# Antibody variants against molybdopterin converting factor subunit 1

The binder, an antibody Fv, covered a strand surface and a neighbouring acidic loop region of bacterial molybdopterin converting factor subunit 1. Its light chain (LC) lay mainly over the strands, and its heavy chain (HC) mainly over the loops.

Target sequence: MKTVTIRYFAVLRERRGLAVEQKTTSCETVRELVDTLIAEHRLGLPSALIRVAIDHEFVDPADPLQEGSELVLIPPVAGG

Starting Fv: VH: EVTLKESGPALVKPTQTLTLTCTFSGFSLSTKRVSAGWIRQPPGKALEWLANILWKGGKNYNPSLKNRLTISKDTSKNQVVLTMTNMDPVDTATYYCARGLSSRNNVWGQGTMVTVSS VL: DIQMTQSPSSLSASVGDRVTITCLASEDIDDYLAWYQQKPGKAPKLLIYAAILLKSGVPSRFSGSGSGTDYTLTISSLQPEDFATYYCQQYLFLPLTFGGGTKVEIK

Predicted starting complex, target first:
Amino acid sequence: MKTVTIRYFAVLRERRGLAVEQKTTSCETVRELVDTLIAEHRLGLPSALIRVAIDHEFVDPADPLQEGSELVLIPPVAGG
Amino acid sequence: EVTLKESGPALVKPTQTLTLTCTFSGFSLSTKRVSAGWIRQPPGKALEWLANILWKGGKNYNPSLKNRLTISKDTSKNQVVLTMTNMDPVDTATYYCARGLSSRNNVWGQGTMVTVSS
Amino acid sequence: DIQMTQSPSSLSASVGDRVTITCLASEDIDDYLAWYQQKPGKAPKLLIYAAILLKSGVPSRFSGSGSGTDYTLTISSLQPEDFATYYCQQYLFLPLTFGGGTKVEIK
């Protein structure tokens, strides 16, 4: 089990109803976490359209999820 | 347990180049996603961020000191190195290394005092 | 660069007092705000991140609030071990920038 901090931007923030939260999860990868969040909170975007950044650096969906990470979920901009 | 240890000279003469090494214990720079960086604090003054090196090797510098700073990472030695050129007495400070300055995984070293004097 | 303006620069207080420290960012930093405590001769110690989230082990008398450009650290009932210097730090934009510090002293 890992505890991470999740930040939502733009439409993701609006659909989630909050800007930041802590989550404890058994997910192993960034992709698994994003998929779980979409399903749990009905975020309404496929995970392929959501970019994730950690510590000012975009990460790959297959990258391992690490304890204490702060993940920024970035949806596409309008027209995108 | 994760610890960071700064090492380098305590005394540097004006115009010399300072090299500081941060050694990580209990944590591997080669296998874990983390940024690492350097912060300094002159005696009795505020903290000033100097540089960081990102997990995939991107480097960022404080623009006010950019021409004087170089940061590098040696994952085989579990070390991050800062080099600062053309030292001046105003650069006298405690120098800290840290990882995760933007997260609850925030860990700082004890700091090393560097005095710049003739 | 994002300028972080802390106030007051120092304050005197008694044990049991409620202490409030403010931090103003020159631009909206969207809750990318950390608070540190530093005692003489020691490295800073993280208290709060994401503007409002307490780091594990930090006493509940510490709290963070605010949004946008205006942020506040509150100590609800000051204890003897809380006399220290406090710093805010934004981490949305590079370069990372710190406030000037607030020294909390015994009255």

Every effect reported here rests on a computed assessment of a predicted interface, so neither structures nor outcomes were measured. Numbering is sequential along each chain and follows no antibody scheme. Binder residues carry HC or LC, and residues without a prefix belong to the target. Each mutant was compared with the parent sequence, meaning the best design up to that point.

## 1. HC K32I and HC S35N

With these two CDR-H1 edits, the mutant ranked lower than the starting Fv. HC Lys32 had rested against Gln66, and HC Ser35 had hydrogen-bonded to Asp55 through both backbone and side chain. A longer asparagine may fit that polar site poorly, but no reliable complex was predicted and the edits could not be separated.

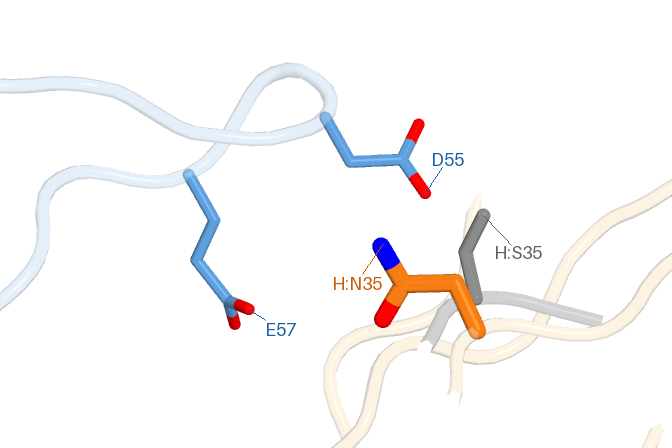
HC S35N laid onto the earlier pose near Asp55 and Glu57, with the old side chain gray, the new one orange and target residues blue. Throughout, dashed lines are the polar contacts of just the one model drawn; only those that persist from model to model count as bonds in the text.

## 2. LC L53F

Predicted affinity was higher with this CDR-L2 edit, which entered the parent sequence. LC Leu53 had touched only Gln22, whereas phenylalanine lay along Val20, Glu21 and Gln22. The flat ring probably covered the exposed strand better. Elsewhere, HC Ser102 gained packing and a hydrogen bond with Asp55, and LC Tyr49 lost contact with Thr5.

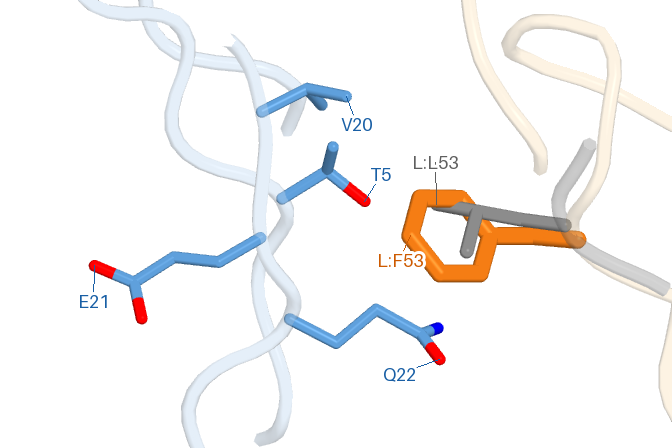
LC L53F beside target Thr5, Val20, Glu21 and Gln22.

## 3. LC F53W

Tryptophan at the same position ranked far lower, so phenylalanine stayed. The mutant could not be placed on the target with confidence. Its larger double ring may have been too bulky for the site along Val20 to Gln22.

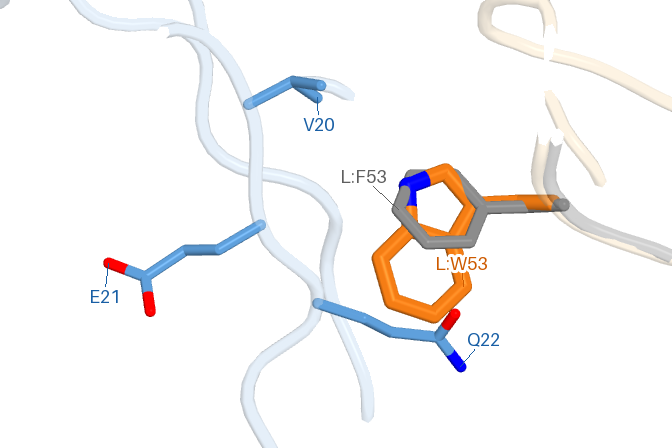
LC F53W with target Val20, Glu21 and Gln22.

## 4. HC S103T and LC Y49R

This pair left predicted affinity essentially unchanged and was not kept. HC residue 103, in CDR-H3, only grazed the target in either form. In the framework, LC Arg49 replaced the tyrosine's hydrogen bond to Gln22 with a salt bridge to Glu70, while HC Arg104 gained a backbone hydrogen bond to Gly68. The polar gains and loss may have cancelled.

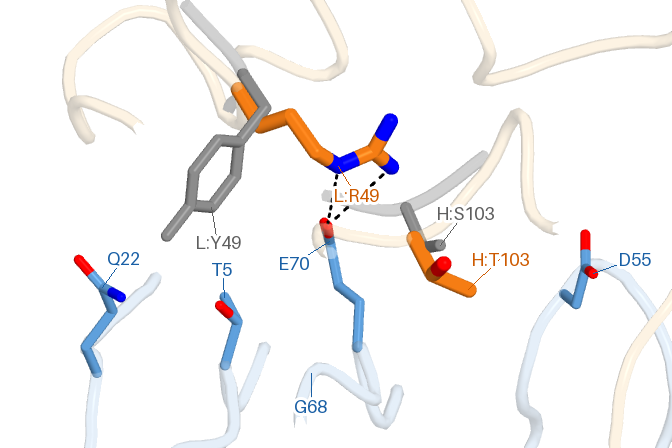
LC Y49R and HC S103T among target Thr5, Gln22, Asp55, Gly68 and Glu70.

## 5. HC N105F

This CDR-H3 mutant was expected to be a far weaker binder and was dropped. HC Asn105 had hydrogen-bonded to the backbone of Glu67 and sat against Gly68. No dependable pose emerged, but a phenyl ring cannot make that bond and may have crowded the loop.

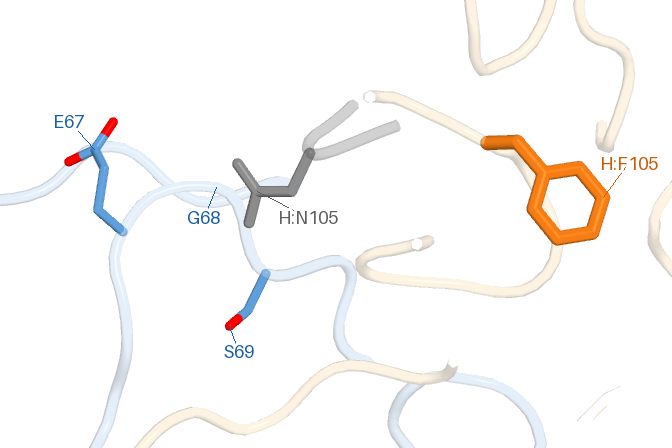
HC N105F laid onto the earlier pose by target Glu67, Gly68 and Ser69.

## 6. HC V34S and HC N105V

Together these edits ranked far lower, and the parent sequence stood. HC Val34 in CDR-H1 had made only marginal contact with Asp55, though it could have supported its own loop. Valine at HC 105 again removed the amide that bonded to Glu67. Placement was uncertain, and either edit could have been responsible.

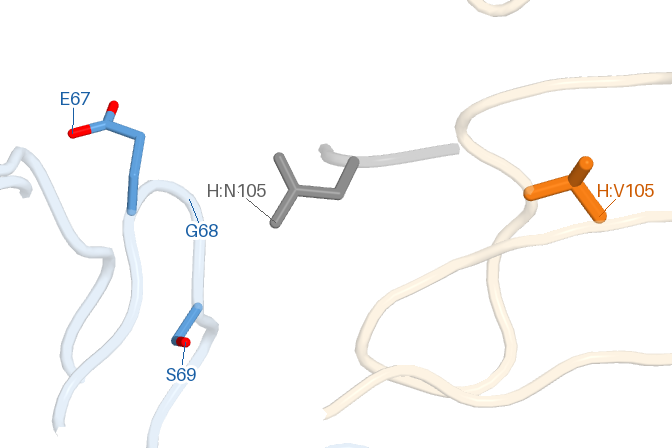
HC N105V superimposed on the earlier pose, with target Glu67, Gly68 and Ser69.

## 7. HC K56P

Proline in CDR-H2 was expected to reduce affinity sharply and was not adopted. HC Lys56 had packed against Glu57, bonded to it through its own backbone, and formed salt bridges with Asp60 and Asp63. Proline has neither a charge nor a backbone NH, which may explain why no trustworthy complex was found.

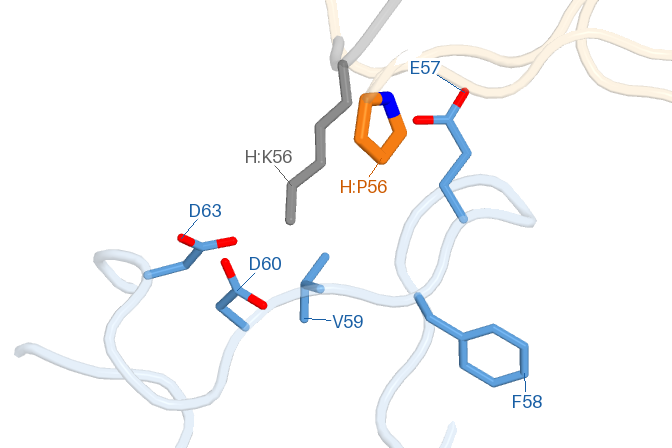
HC K56P facing target Glu57, Asp60 and Asp63.

## 8. HC L54G and LC F53L

The double mutant ranked far lower and was set aside. It removed the CDR-H2 side chain that lay against Glu57 and reversed the edit of mutant 2, leaving the binding mode unresolved. Only HC Gly54 distinguished it from the starting Fv, which suggested that lost packing or added flexibility there contributed.

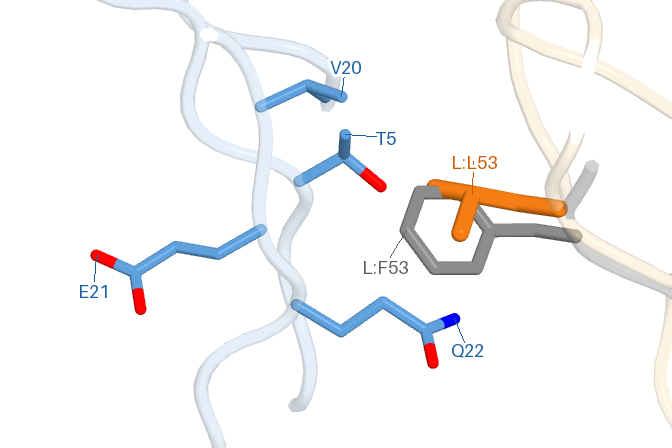
LC F53L next to target Thr5, Val20, Glu21 and Gln22.

## 9. HC K56L and LC D30F

Predicted affinity was much lower, and neither edit was retained. Both replaced salt-bridging residues with hydrophobic ones: HC Lys56 had paired with Asp60 and Asp63, and LC Asp30 in CDR-L1 with Arg13. Nonpolar groups may suit these charged surroundings poorly, but the pose was unreliable and the separate effects were unknown.

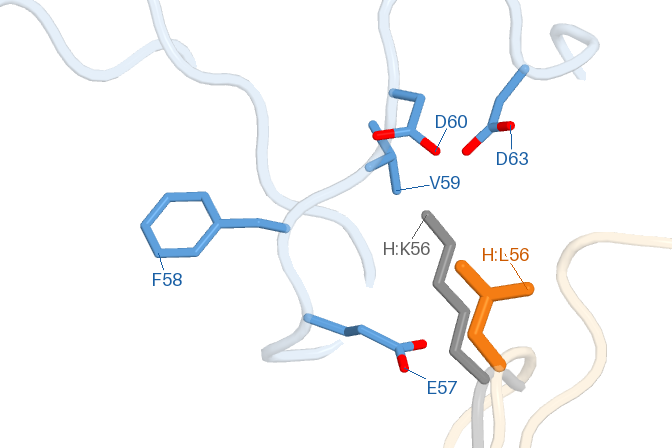
HC K56L laid onto the earlier pose near target Glu57, Asp60 and Asp63.

## 10. LC Y32F

This CDR-L1 edit was expected to enhance affinity greatly and was carried forward. In the parent sequence, LC Tyr32 had packed only against Arg7, whereas phenylalanine also reached Phe9 and Val72. Losing the hydroxyl probably let the ring settle into this largely nonpolar patch without burying a polar group.

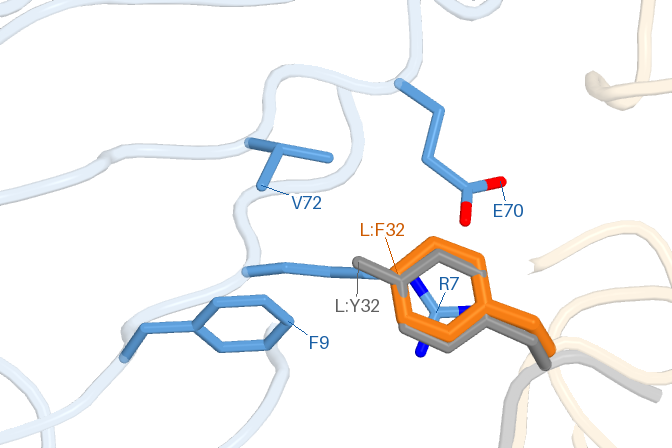
LC Y32F among target Arg7, Phe9, Glu70 and Val72.

## 11. HC R33T and LC A50Y

A far lower ranking ruled out this combination. HC Arg33 in CDR-H1 had leaned on Ile54 and made a backbone hydrogen bond to Gln66, while LC Ala50 in CDR-L2 had just brushed Arg7 and Glu70. Threonine may have been too short or tyrosine too large, and the uncertain structure did not distinguish these possibilities.

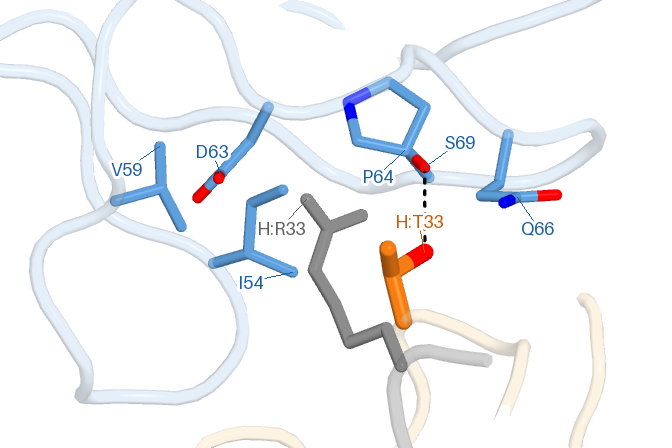
HC R33T with target Ile54, Val59, Asp63 and Gln66.

## 12. HC K32T and LC L94F

This mutant was expected to be a stronger binder and became the parent sequence. HC residue 32 stayed at the fringe of Gln66, and LC residue 94 in CDR-L3 met His56 both before and after. LC Phe53 gained contact with Thr5, but HC Lys56 lost its salt bridge to Asp60 and LC Leu92 its backbone bond to His56. An aromatic ring may suit the histidine, yet the contacts did not clearly explain the gain, and neither edit was tested alone.

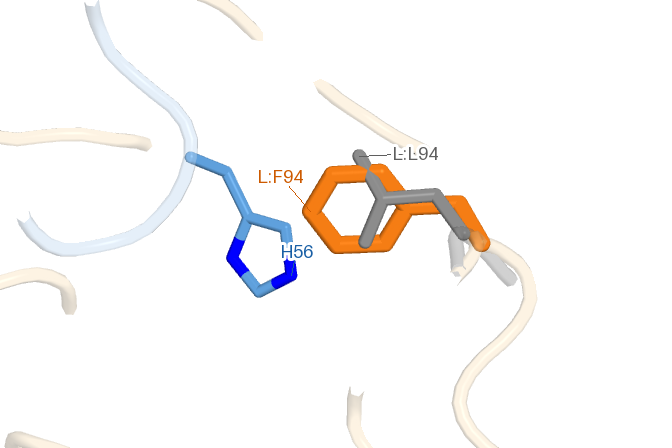
LC L94F beside target His56.

## 13. HC L54E

Glutamate at this CDR-H2 position ranked lower, so leucine remained. Both side chains lay against Glu57, but the new one brought a negative charge to an acidic loop, and repulsion was a plausible cost. HC Ser35 also lost a hydrogen bond to Asp55, while HC Ser102 gained one to His56.

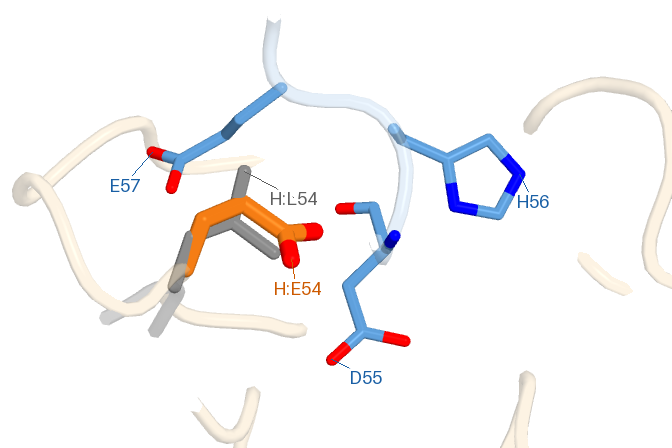
HC L54E by target Asp55, His56 and Glu57.

## 14. LC F32L

Predicted affinity was far lower with leucine, and the edit was discarded. The side chain still met Arg7 but no longer reached Phe9 or Val72, and LC Tyr91 lost its hydrogen bond to Arg7. A new contact between HC Arg33 and Val59 did not compensate. Hydrophobic character apparently needed to come with the ring's reach.

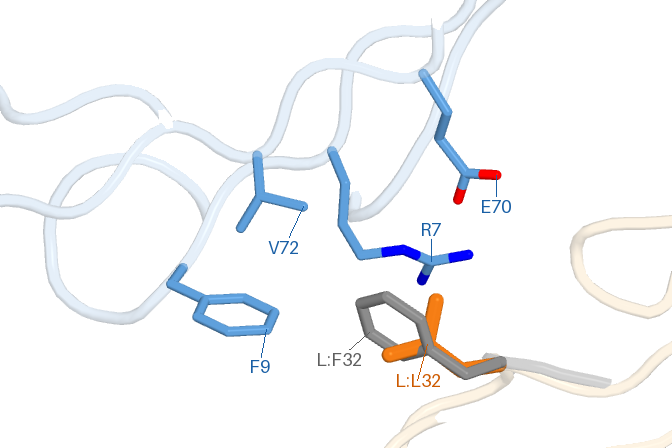
LC F32L with target Arg7, Phe9, Glu70 and Val72.

## 15. LC F32W and LC F53N

These edits were expected to give a much weaker binder and were not kept. The Fv adopted a different pose, in which LC Trp32 left Arg7 and Phe9 and lay against Ala53, His56, Val72 and Ile74. LC Asn53 had no consistent partner. Extra bulk at one site, lost strand coverage at the other, or both could have caused the shift.

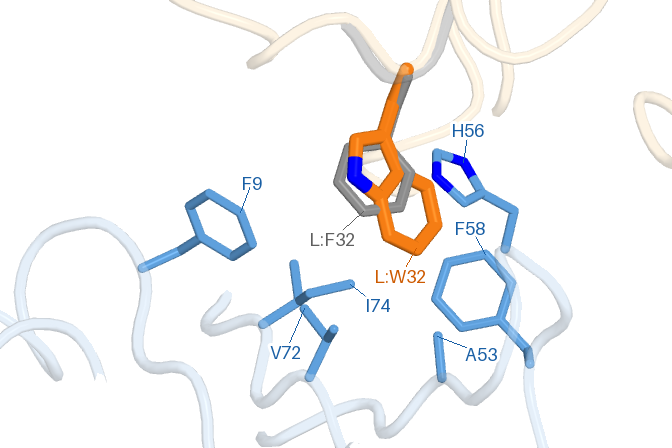
LC F32W near target Phe9, Ala53, His56, Val72 and Ile74, with the old binder laid onto the new pose.

## 16. LC D30K

This charge reversal in CDR-L1 ranked about level with the parent sequence, which was retained. Lysine lost the salt bridge to Arg13 but preserved the backbone hydrogen bond to Arg7 and the packing against Phe9. The salt bridge therefore seemed to contribute little.

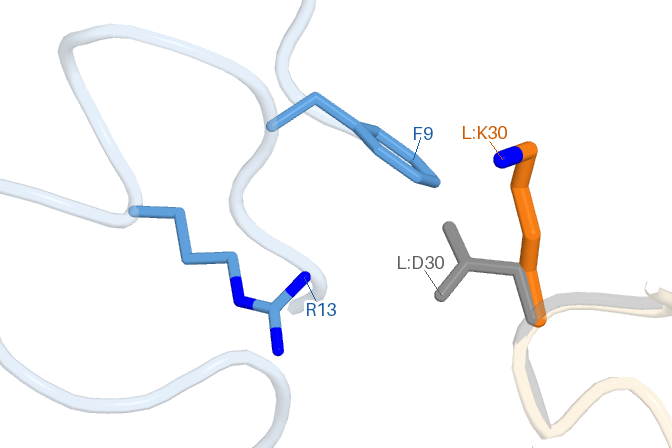
LC D30K beside target Phe9 and Arg13.

## The resulting design

Mutant 12 was the best overall, carrying HC K32T with LC Y32F, L53F and L94F. It ranked far higher than the starting Fv, and its interface was predicted with confidence.

Final Fv: VH: EVTLKESGPALVKPTQTLTLTCTFSGFSLSTTRVSAGWIRQPPGKALEWLANILWKGGKNYNPSLKNRLTISKDTSKNQVVLTMTNMDPVDTATYYCARGLSSRNNVWGQGTMVTVSS VL: DIQMTQSPSSLSASVGDRVTITCLASEDIDDFLAWYQQKPGKAPKLLIYAAIFLKSGVPSRFSGSGSGTDYTLTISSLQPEDFATYYCQQYLFFPLTFGGGTKVEIK

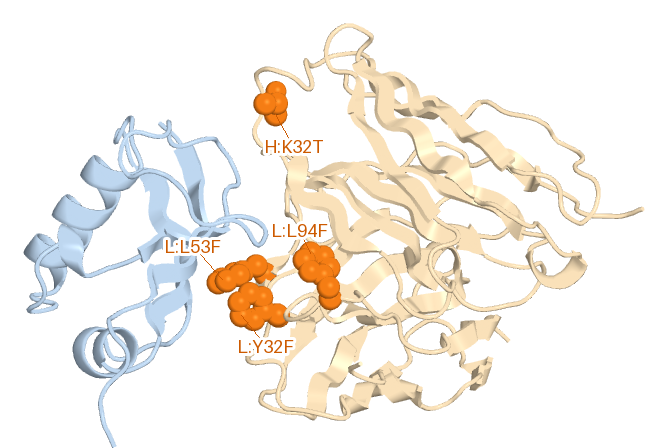
The whole final complex, with the target pale blue, the binder pale orange and side chains that differ from the start as orange spheres.

## What this target wants from a binder

Over the strands, the predictions favored phenylalanine at LC 32, against Arg7, Phe9 and Val72, and at LC 53, across Thr5 and Val20 to Gln22. Fit appeared specific: leucine ranked lower at both sites, as did tyrosine at LC 32 and tryptophan at LC 53. Phenylalanine at LC 94, against His56, was favored in combination with HC Thr32.

Along the acidic loops, the predictions favored keeping HC Leu54 and the positively charged HC Lys56 by Glu57, and the amide of HC Asn105 at the Glu67 backbone. Support for the long HC Arg33 and the small, polar HC Ser35 came only from paired edits. HC Arg104, paired with Glu67, and LC Tyr91, bonded to Arg7 and Glu70, also formed the modelled interface but were never varied.

LC 30 tolerated either charge. The changes to avoid, on these predictions, were negative charge beside Glu57, proline at HC 56, hydrophobic replacements for the polar loop contacts, and any shrinking or enlarging of the rings at LC 32 and LC 53.